# Fitting an antibody to a charged, helical surface

The target is a pyridoxamine 5'-phosphate oxidase N-terminal domain-containing protein. The site is a mostly helical stretch where charged side chains lie beside hydrophobic ones.

Target sequence: MTLSPALSALADESFVSLTTFRRSGVGVSTPVWISRDGTELIVTTPRKSGKVKRLRNDPRVTLVPCDRRGRVKEGAAVVEGSARIVSDEETVERLGKVFARKYRLEYRVFLFIEGIVTRGDRTRVMLRISDR

Starting antibody Fv: VH: EVQLVQSGAEVKKPGSSVKVSCKASGYTFTDAAISWVRQAPGQGLEWMGEINPDYGKTYYAQKFQGRVTITADESTSTAYMELSSLRSEDTAVYYCARSSYDPYDYFDYWGQGTLVTVSS VL: NFMLTQPHSVSESPGKTVTISCTRSSGIIGGKLLQWYQQRPGSAPTTVIYRGNKRPSGVPDRFSGSIDSSSNSASLTISGLKTEDEADYYCQSLDTRLIGLVFGGGTKLTVL

Predicted structure:
């Protein structure tokens, strides 16, 4: 299978605003790095993030291109998707290299700062995003 | 065997530009980044910038921002560094160096160096 | 902006141990962001330590690296010093604010 046209358009973006939903239906949007692995988009996030908690309840997501602060360009198309959480260590490590390849020095900075903020707790999972 | 082979020495006048090439072989060109590092005579190493040829993404040291352009040509497996508005203090040996995409990588292979002399 | 400060020169006799320091002027010295390079006269540099304390294949185990958080510094230690170790040594790290690489000023090791 190939990545759908709507999701494929996002694979080359530097940032997308990823929206996940509370049980109340309220969306929570955060800017994330985005990359591609095969037929899906991937997002890296801490295991204990709010995104992970919300996705366990509701796998729906929306994505829209944004800047690093999450600001969306006027007229940008919102893309709907479904996300699943991937947490096995081997796959998370492999997909981490995909981000290292795309984001090079910024990813290295990010990992270093995260290590300080989390006091060494850097357990991450991946989100795999496909059509709904 | 991985090799990085650079273009030959150049003598330049102040105010001109120089473009140094770095031809990579022995690996898939888009599997690693290429950095440029210079060393003035008797001085230390100075990082100038880097290109990720897979995405065309570049990084430039603040000191060289606006004067340096780093490019890559996948079809010839060659990276280029162009330095404009040359001054005498730009006289140096210019190296290219390869680093993998591992987030904690280092420069595992270096070119032989290219001497650029800027004199009036 | 930060600097990586190294002594200009160090010297020691064959068979002895030498330590070269690398002090980061601001921000936390991150061991996993720190490399050491050796450059012999007339040659391109080669890596002797990466990630603060790891050796590439082919680098003798008499080369070791360490991080001292209290002094915000890294150290390269060479034991069993040989005349072939005479070279310039550079530490290198990542500037997390400007997103770029930074080398220390270099240390000339003389083996007498």
């Amino acid at each position: 299978m190939t990545l759908s046209p709507a999701l494929s358009a996002l694979a080359d973006e530097s940032f997308v605003s990823l929206t996940t939903f509370r049980r109340s239906g309220v969306g929570v949007s955060t800017p994330v790095w985005i990359s591609r692995d095969g037929t899906e988009l991937i997002v890296t996030t801490p295991r204990k993030s709010g995104k992970v908690k919300r996705l366990r309840n509701d796998p729906r997501v929306t994505l829209v291109p944004c800047d690093r602060r999450g600001r969306v360009k006027e007229g940008a198309a919102v893309v709907e998707g479904s996300a699943r959480i991937v947490s096995d260590e081997e796959t998370v490590e492999r997909l981490g290299k995909v981000f290292a390849r795309k984001y090079r020095l910024e990813y290295r900075v990010f990992l270093f700062i995260e290590g300080i903020v989390t006091r060494g707790d850097r357990t991450r999972v991946m989100l795999r995003i496909s059509d709904r | 065997e991985v090799q990085l082979v650079q273009s030959g020495a150049e003598v330049k006048k102040p105010g001109s530009s120089v473009k140094v090439s770095c031809k990579a072989s022995g690996y898939t060109f888009t599997d690693a980044a290429i950095s440029w590092v210079r060393q003035a005579p008797g001085q230390g190493l100075e990082w100038m910038g880097e290109i990720n040829p897979d995405y065309g993404k570049t990084y430039y040291a603040q000191k060289f921002q606006g004067r340096v352009t780093i490019t890559a040509d996948e079809s010839t497996s060659t990276a280029y560094m162009e330095l404009s508005s040359l001054r005498s203090e730009d006289t140096a040996v210019y190296y290219c160096a390869r680093s993998s995409y591992d987030p904690y990588d280092y420069f595992d292979y270096w070119g032989q160096g290219t001497l650029v002399t800027v004199s009036s | 902006n930060f600097m990586l400060t190294q002594p200009h020169s160090v010297s020691e006799s064959p068979g002895k141990t030498v330590t070269i320091s690398c002090t980061r002027s601001s921000g936390i010295i991150g061991g996993k962001l720190l490399q050491w390079y050796q450059q012999r006269p007339g040659s391109a540099p080669t890596t002797v330590i990466y990630r603060g304390n790891k050796r590439p294949s082919g680098v003798p185990d008499r080369f070791s690296g360490s991080i001292d958080s209290s002094s915000n510094s890294a150290s390269l230690t060479i034991s069993g010093l040989k005349t072939e170790d005479e070279a310039d040594y550079y530490c290198q790290s990542l500037d997390t604010r400007l997103i770029g690489l930074v080398f220390g000023g270099g240390t000339k090791l003389t083996v007498l």

Numbering runs sequentially along each chain. Every structure and binding change here is computed from predicted interfaces, with nothing measured.

Initially, the heavy chain surrounds target R101 and R104, while the light chain covers target L105, R108, V109 and F112. Each round modifies the parent sequence, meaning the best design so far.

## The light-chain loops and their heavy-chain neighbours

Q: What comes of heavy-chain Y to R at position 55, with light-chain T to F at position 96?

A: Predicted binding is reduced, so the parent sequence stays. Heavy-chain Y55 rests against target R101 and K102, and light-chain T96 against target V109 and F112. The variant cannot be placed reliably, though charge repulsion or crowding could be responsible.

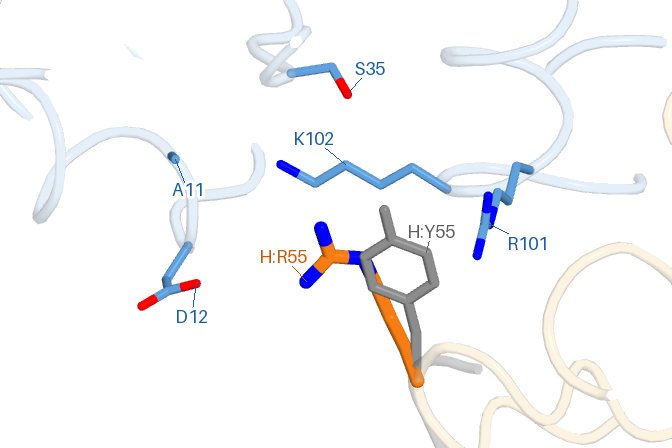
Heavy-chain Y (gray) to R (orange) at position 55, with target residues including R101 and K102 (blue). Throughout, dashed lines are the polar contacts of just the one model drawn; the text follows the consensus of the predictions, so the two can differ.

Q: How about light-chain L to D at position 33, L to V at position 94 and R to S at position 97?

A: This ranks higher and becomes the parent sequence. In CDR-L1, D33 keeps leucine's contacts with target R108 and F112 and adds a salt bridge to R108, a plausible source of the gain. In CDR-L3, V94 trades target L105, R108 and V109 for F112, while position 97 makes no lasting contact either way. Elsewhere, light-chain R24 and I28 now reach target F112 and I116, respectively.

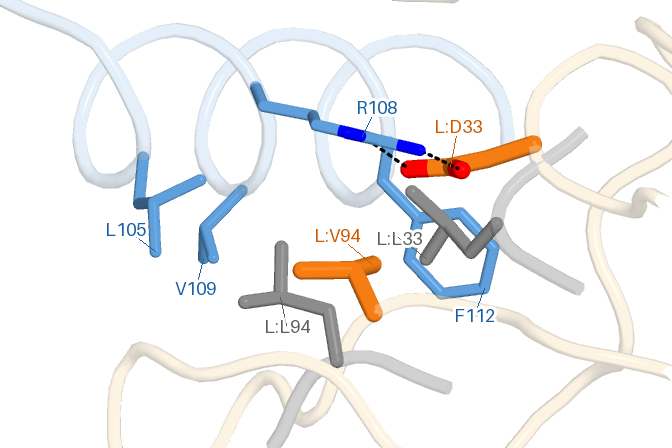
Light-chain L to V at position 94 and L to D at position 33, with target L105, R108, V109 and F112.

Q: What does light-chain D to N at position 33 do alone?

A: It ranks far lower. Asparagine has aspartate's shape without its charge, and no dependable complex emerges, suggesting that the salt bridge to target R108 matters.

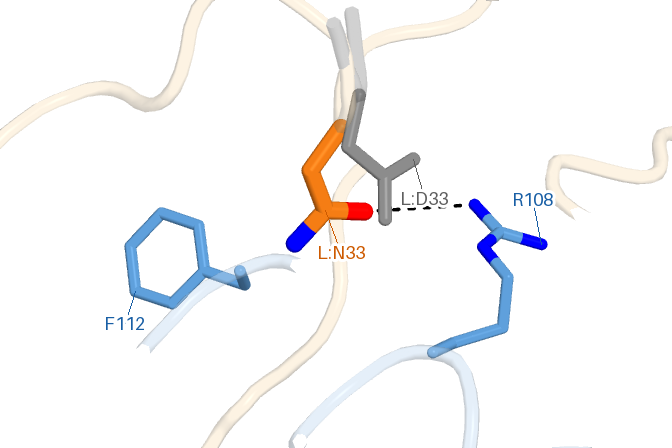
Light-chain D to N at position 33, with target R108 and F112.

## CDR-H3 and the surrounding loops

Q: And heavy-chain S to L at position 100?

A: Predicted binding is improved, and leucine carries forward. Both side chains only graze target R104, so the contacts leave the gain unexplained.

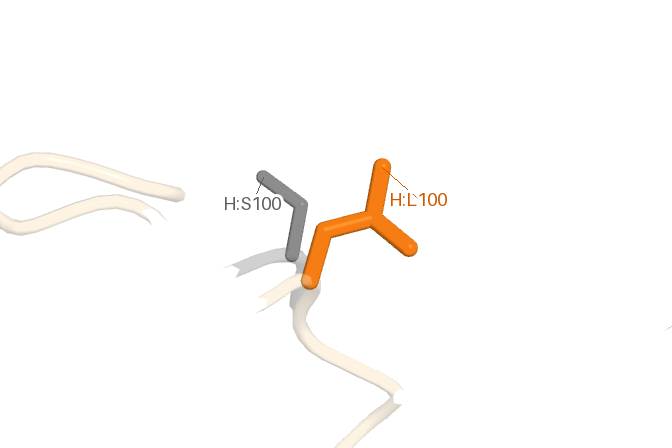
Heavy-chain S to L at position 100, with no target residue close enough to draw.

Q: What follows heavy-chain Y to R at position 55 and S to I at position 99, plus light-chain T to Y at position 96?

A: The variant is far inferior by the score, and its placement is uncertain. Isoleucine lacks the hydroxyl that suits heavy-chain S99 to hydrogen bonding with target R104. Tyrosine may also overfill threonine's place against target V109, F112 and I113.

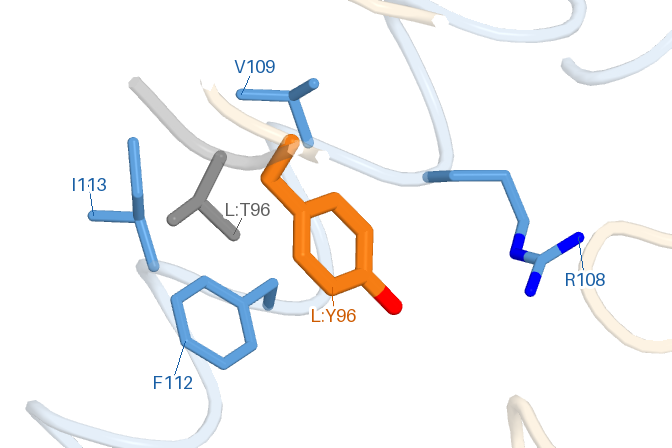
Light-chain T to Y at position 96, with target R108, V109, F112 and I113.

Q: How does light-chain D to V at position 33 fare?

A: Predicted binding is greatly reduced, with no trustworthy structure. Valine cannot form a salt bridge to target R108, which again points to charge.

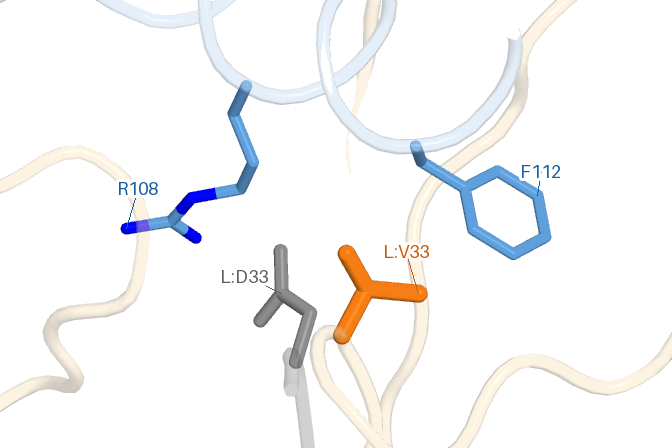
Light-chain D to V at position 33, with target R108 and F112.

Q: What about heavy-chain S to Y at position 99 and Y to N at position 104, with light-chain G to R at position 30?

A: It ranks far lower, and the model settles on no arrangement. In the parent sequence, heavy-chain S99 bonds to target R104, heavy-chain Y104 covers target L111, and light-chain G30 skims target F112. Added bulk or lost hydrophobic cover could each hurt.

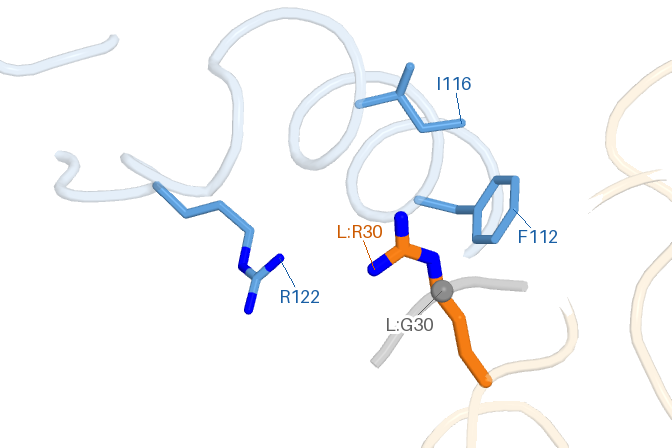
Light-chain G to R at position 30, with target F112, I116 and R122.

Q: What happens with heavy-chain D to R at position 105 and light-chain K to G at position 32?

A: Predicted binding is sharply reduced. Heavy-chain D105 has a backbone hydrogen bond to target R108. Arginine instead lies against target R104 and R108, close enough to R104 that repulsion is likely. Heavy-chain P103 also loses target A100. Light-chain position 32 has no stable contact before or after.

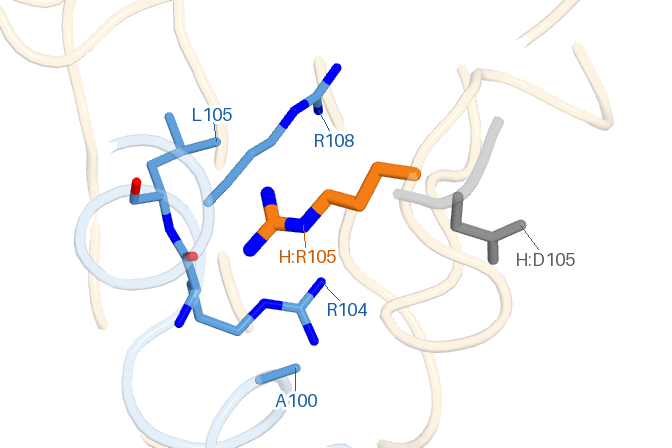
Heavy-chain D to R at position 105, with target A100, R104, L105 and R108.

## CDR-H2 and the charged patch

Q: Where do heavy-chain D to Q at position 54 and K to N at position 57, plus light-chain T to I at position 96, land?

A: They rank lower. Heavy-chain Q54 replaces a salt bridge to target R101 with a hydrogen bond and packing, and N57 gives up the bridge to target E106. Light-chain I96 keeps threonine's partners, so the lost charge pairs seem the likelier cause.

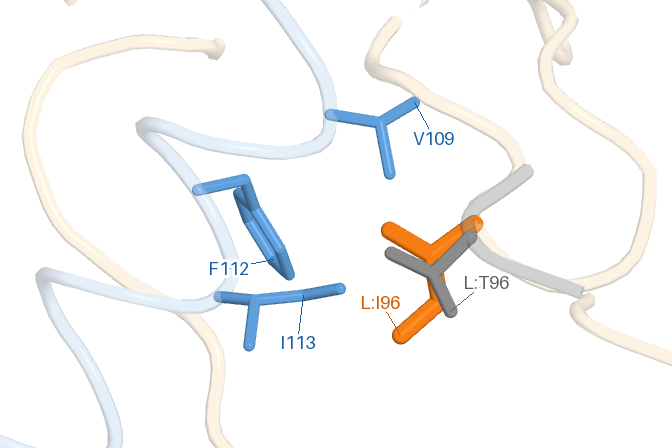
Light-chain T to I at position 96, with target V109, F112 and I113.

Q: And heavy-chain D to Y at position 54 and K to A at position 57, with light-chain T to N at position 96?

A: This set is far inferior by the score. Its contacts are uncertain, but neither heavy-chain replacement has the charge to pair with target R101 or E106. Asparagine may also suit the hydrophobic patch poorly.

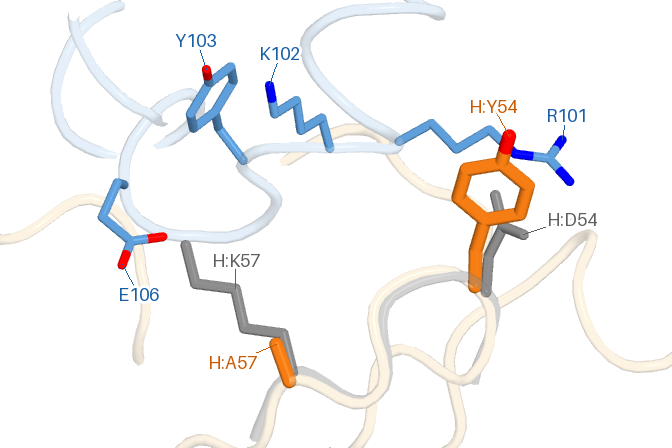
Heavy-chain D to Y at position 54 and K to A at position 57, overlaid on the earlier pose, with target R101, K102, Y103 and E106.

Q: What of heavy-chain N to W at position 52 and S to D at position 99, with light-chain L to S at position 101?

A: Predicted binding is greatly reduced, without a reliable complex. Heavy-chain N52 hydrogen bonds to the backbone of target R101, a fit tryptophan probably cannot copy. Serine offers target L105 less surface than leucine does. An acid near target R104 looks attractive, but this round cannot isolate its effect.

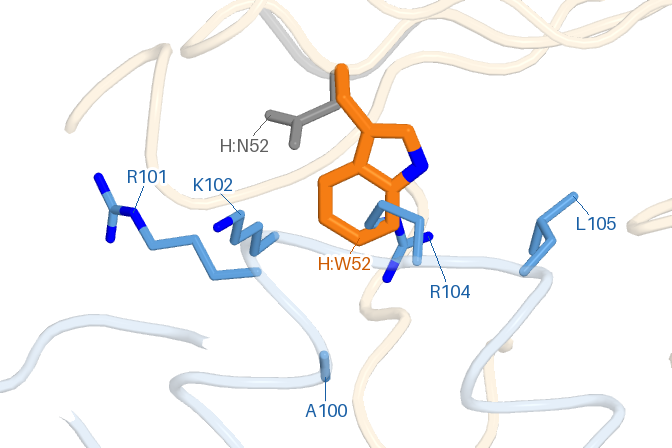
Heavy-chain N to W at position 52, overlaid on the earlier pose, with target residues including R101 and R104.

Q: What results from heavy-chain S to Y at position 99 and Y to I at position 101, with light-chain D to E at position 33?

A: The design ranks far lower, and its geometry is unresolved. The substitutions may disturb serine's bond to target R104 and tyrosine's packing against target R101 and R104. Glutamate keeps the charge facing target R108, but its extra length goes untested alone.

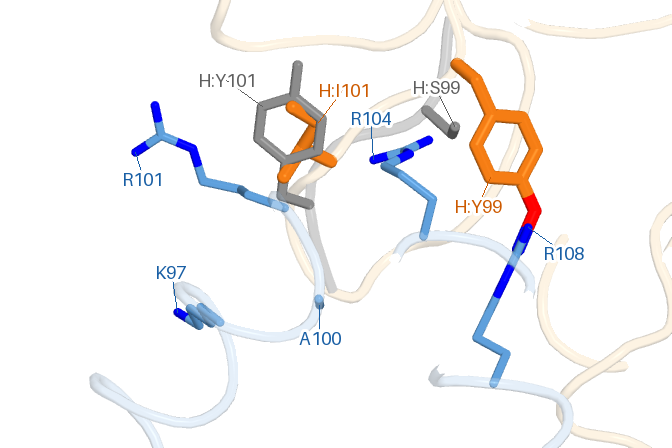
Heavy-chain Y to I at position 101 and S to Y at position 99, with target residues including R101, R104 and R108.

## The rim and the interface tyrosines

Q: How do heavy-chain Y to D at position 55 and light-chain I to L at position 28 fare?

A: The pair is superior by the score and joins the parent sequence. Heavy-chain D55 gives up tyrosine's packing and merely brushes target K102, while light-chain L28 still meets target I116. An acid may complement the basic target R101 and K102, consistent with both losses involving arginine here, but neither substitution is isolated.

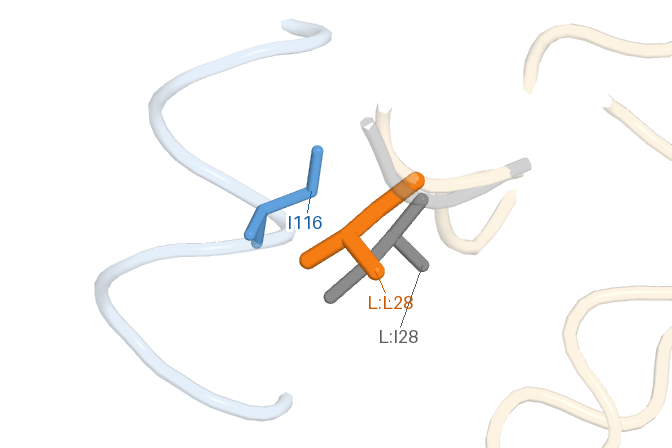
Light-chain I to L at position 28, with target I116.

Q: What about heavy-chain L to Q at position 100, with light-chain L to S at position 28 and G to M at position 100?

A: Predicted binding is improved, and all three carry forward. Light-chain S28 still meets target I116. Heavy-chain Q100 and light-chain M100, like their predecessors, only graze target R104 and L105, respectively. Heavy-chain E50 loses target L105, and light-chain I99 loses target E106. These contacts do not explain the gain.

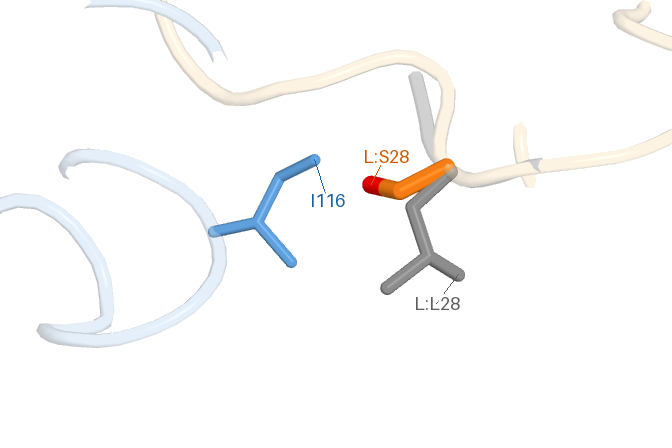
Light-chain L to S at position 28, with target I116.

Q: What follows heavy-chain Y to V at position 101 and Y to L at position 104, with light-chain L to F at position 101?

A: It ranks far lower, with no convincing placement. The tyrosines offer broad surfaces to target R101, R104 and L111, which smaller side chains may not replace. Phenylalanine adds bulk where leucine lightly touches target L105 and R108.

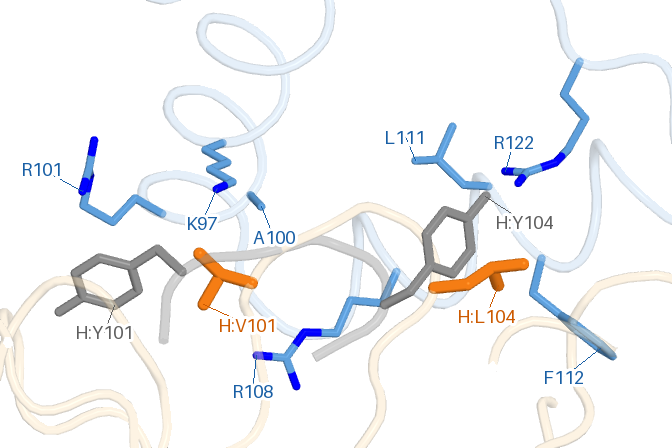
Heavy-chain Y to V at position 101 and Y to L at position 104, with target residues including R101 and L111.

Q: And heavy-chain D to Q at position 54 and Y to N at position 59, with light-chain D to F at position 33?

A: Predicted binding is sharply reduced. Heavy-chain Y59 spans target R104, L105 and E106, hydrogen bonding to E106 and the L105 backbone. Asparagine retains only packing against L105. Heavy-chain Q54 and light-chain F33 still touch target R101 and R108, respectively, but without salt bridges. Heavy-chain T30, D31 and S99 also lose polar contacts, suggesting that the disruption spreads.

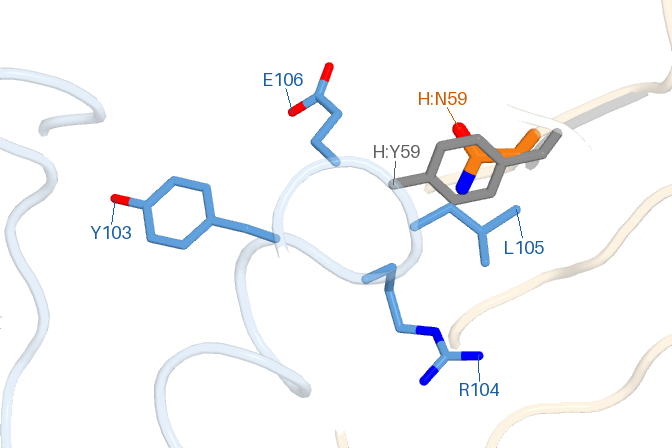
Heavy-chain Y to N at position 59, with target Y103, R104, L105 and E106.

Q: What comes of heavy-chain D to E at position 31 and Y to I at position 59, with light-chain I to F at position 99?

A: The result is far inferior by the score, and its contacts cannot be read reliably. Isoleucine lacks tyrosine's hydrogen-bonding group, glutamate may shift the bridge to target R101, and phenylalanine may crowd target L105 and V109.

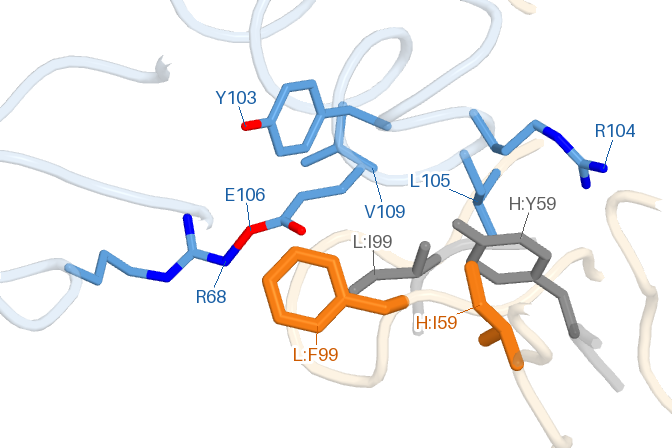
Heavy-chain Y to I at position 59 and light-chain I to F at position 99, with target residues including L105, E106 and V109.

## The whole interface

The best design ranks far higher than the start and has a confidently predicted interface. It carries heavy-chain D55 and Q100, with light-chain S28, D33, V94, S97 and M100.

Final sequence: VH: EVQLVQSGAEVKKPGSSVKVSCKASGYTFTDAAISWVRQAPGQGLEWMGEINPDDGKTYYAQKFQGRVTITADESTSTAYMELSSLRSEDTAVYYCARSQYDPYDYFDYWGQGTLVTVSS VL: NFMLTQPHSVSESPGKTVTISCTRSSGSIGGKDLQWYQQRPGSAPTTVIYRGNKRPSGVPDRFSGSIDSSSNSASLTISGLKTEDEADYYCQSVDTSLIMLVFGGGTKLTVL

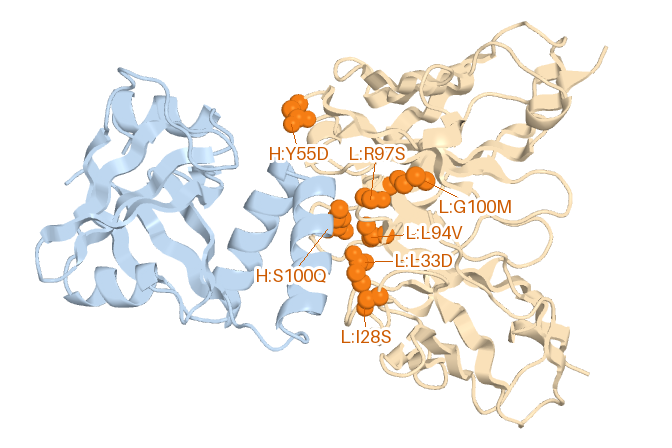
The final complex, with the target pale blue, the binder pale orange and side chains that differ from the start as orange spheres.

The predictions favor matching this target's charges. The clearest case is light-chain D33 against target R108, where both neutral replacements tried alone rank far lower. Support elsewhere comes from modelled contacts and combined substitutions: heavy-chain D31 and D54 pair with target R101, heavy-chain E50 with target R104, and heavy-chain K57 with target E106.

Around those pairs, the predictions favor compact hydrogen-bonding residues at heavy-chain 52 and 99, tyrosines at heavy-chain 59, 101 and 104, and modest branched side chains at light-chain 94, 96 and 99 against the hydrophobic patch. Light-chain 28 and heavy-chain 100 appear more accommodating. The predictions disfavor neutralizing salt bridges, enlarging the compact contact residues, or placing arginine at heavy-chain 55 or 105, beside the target's own positive charges.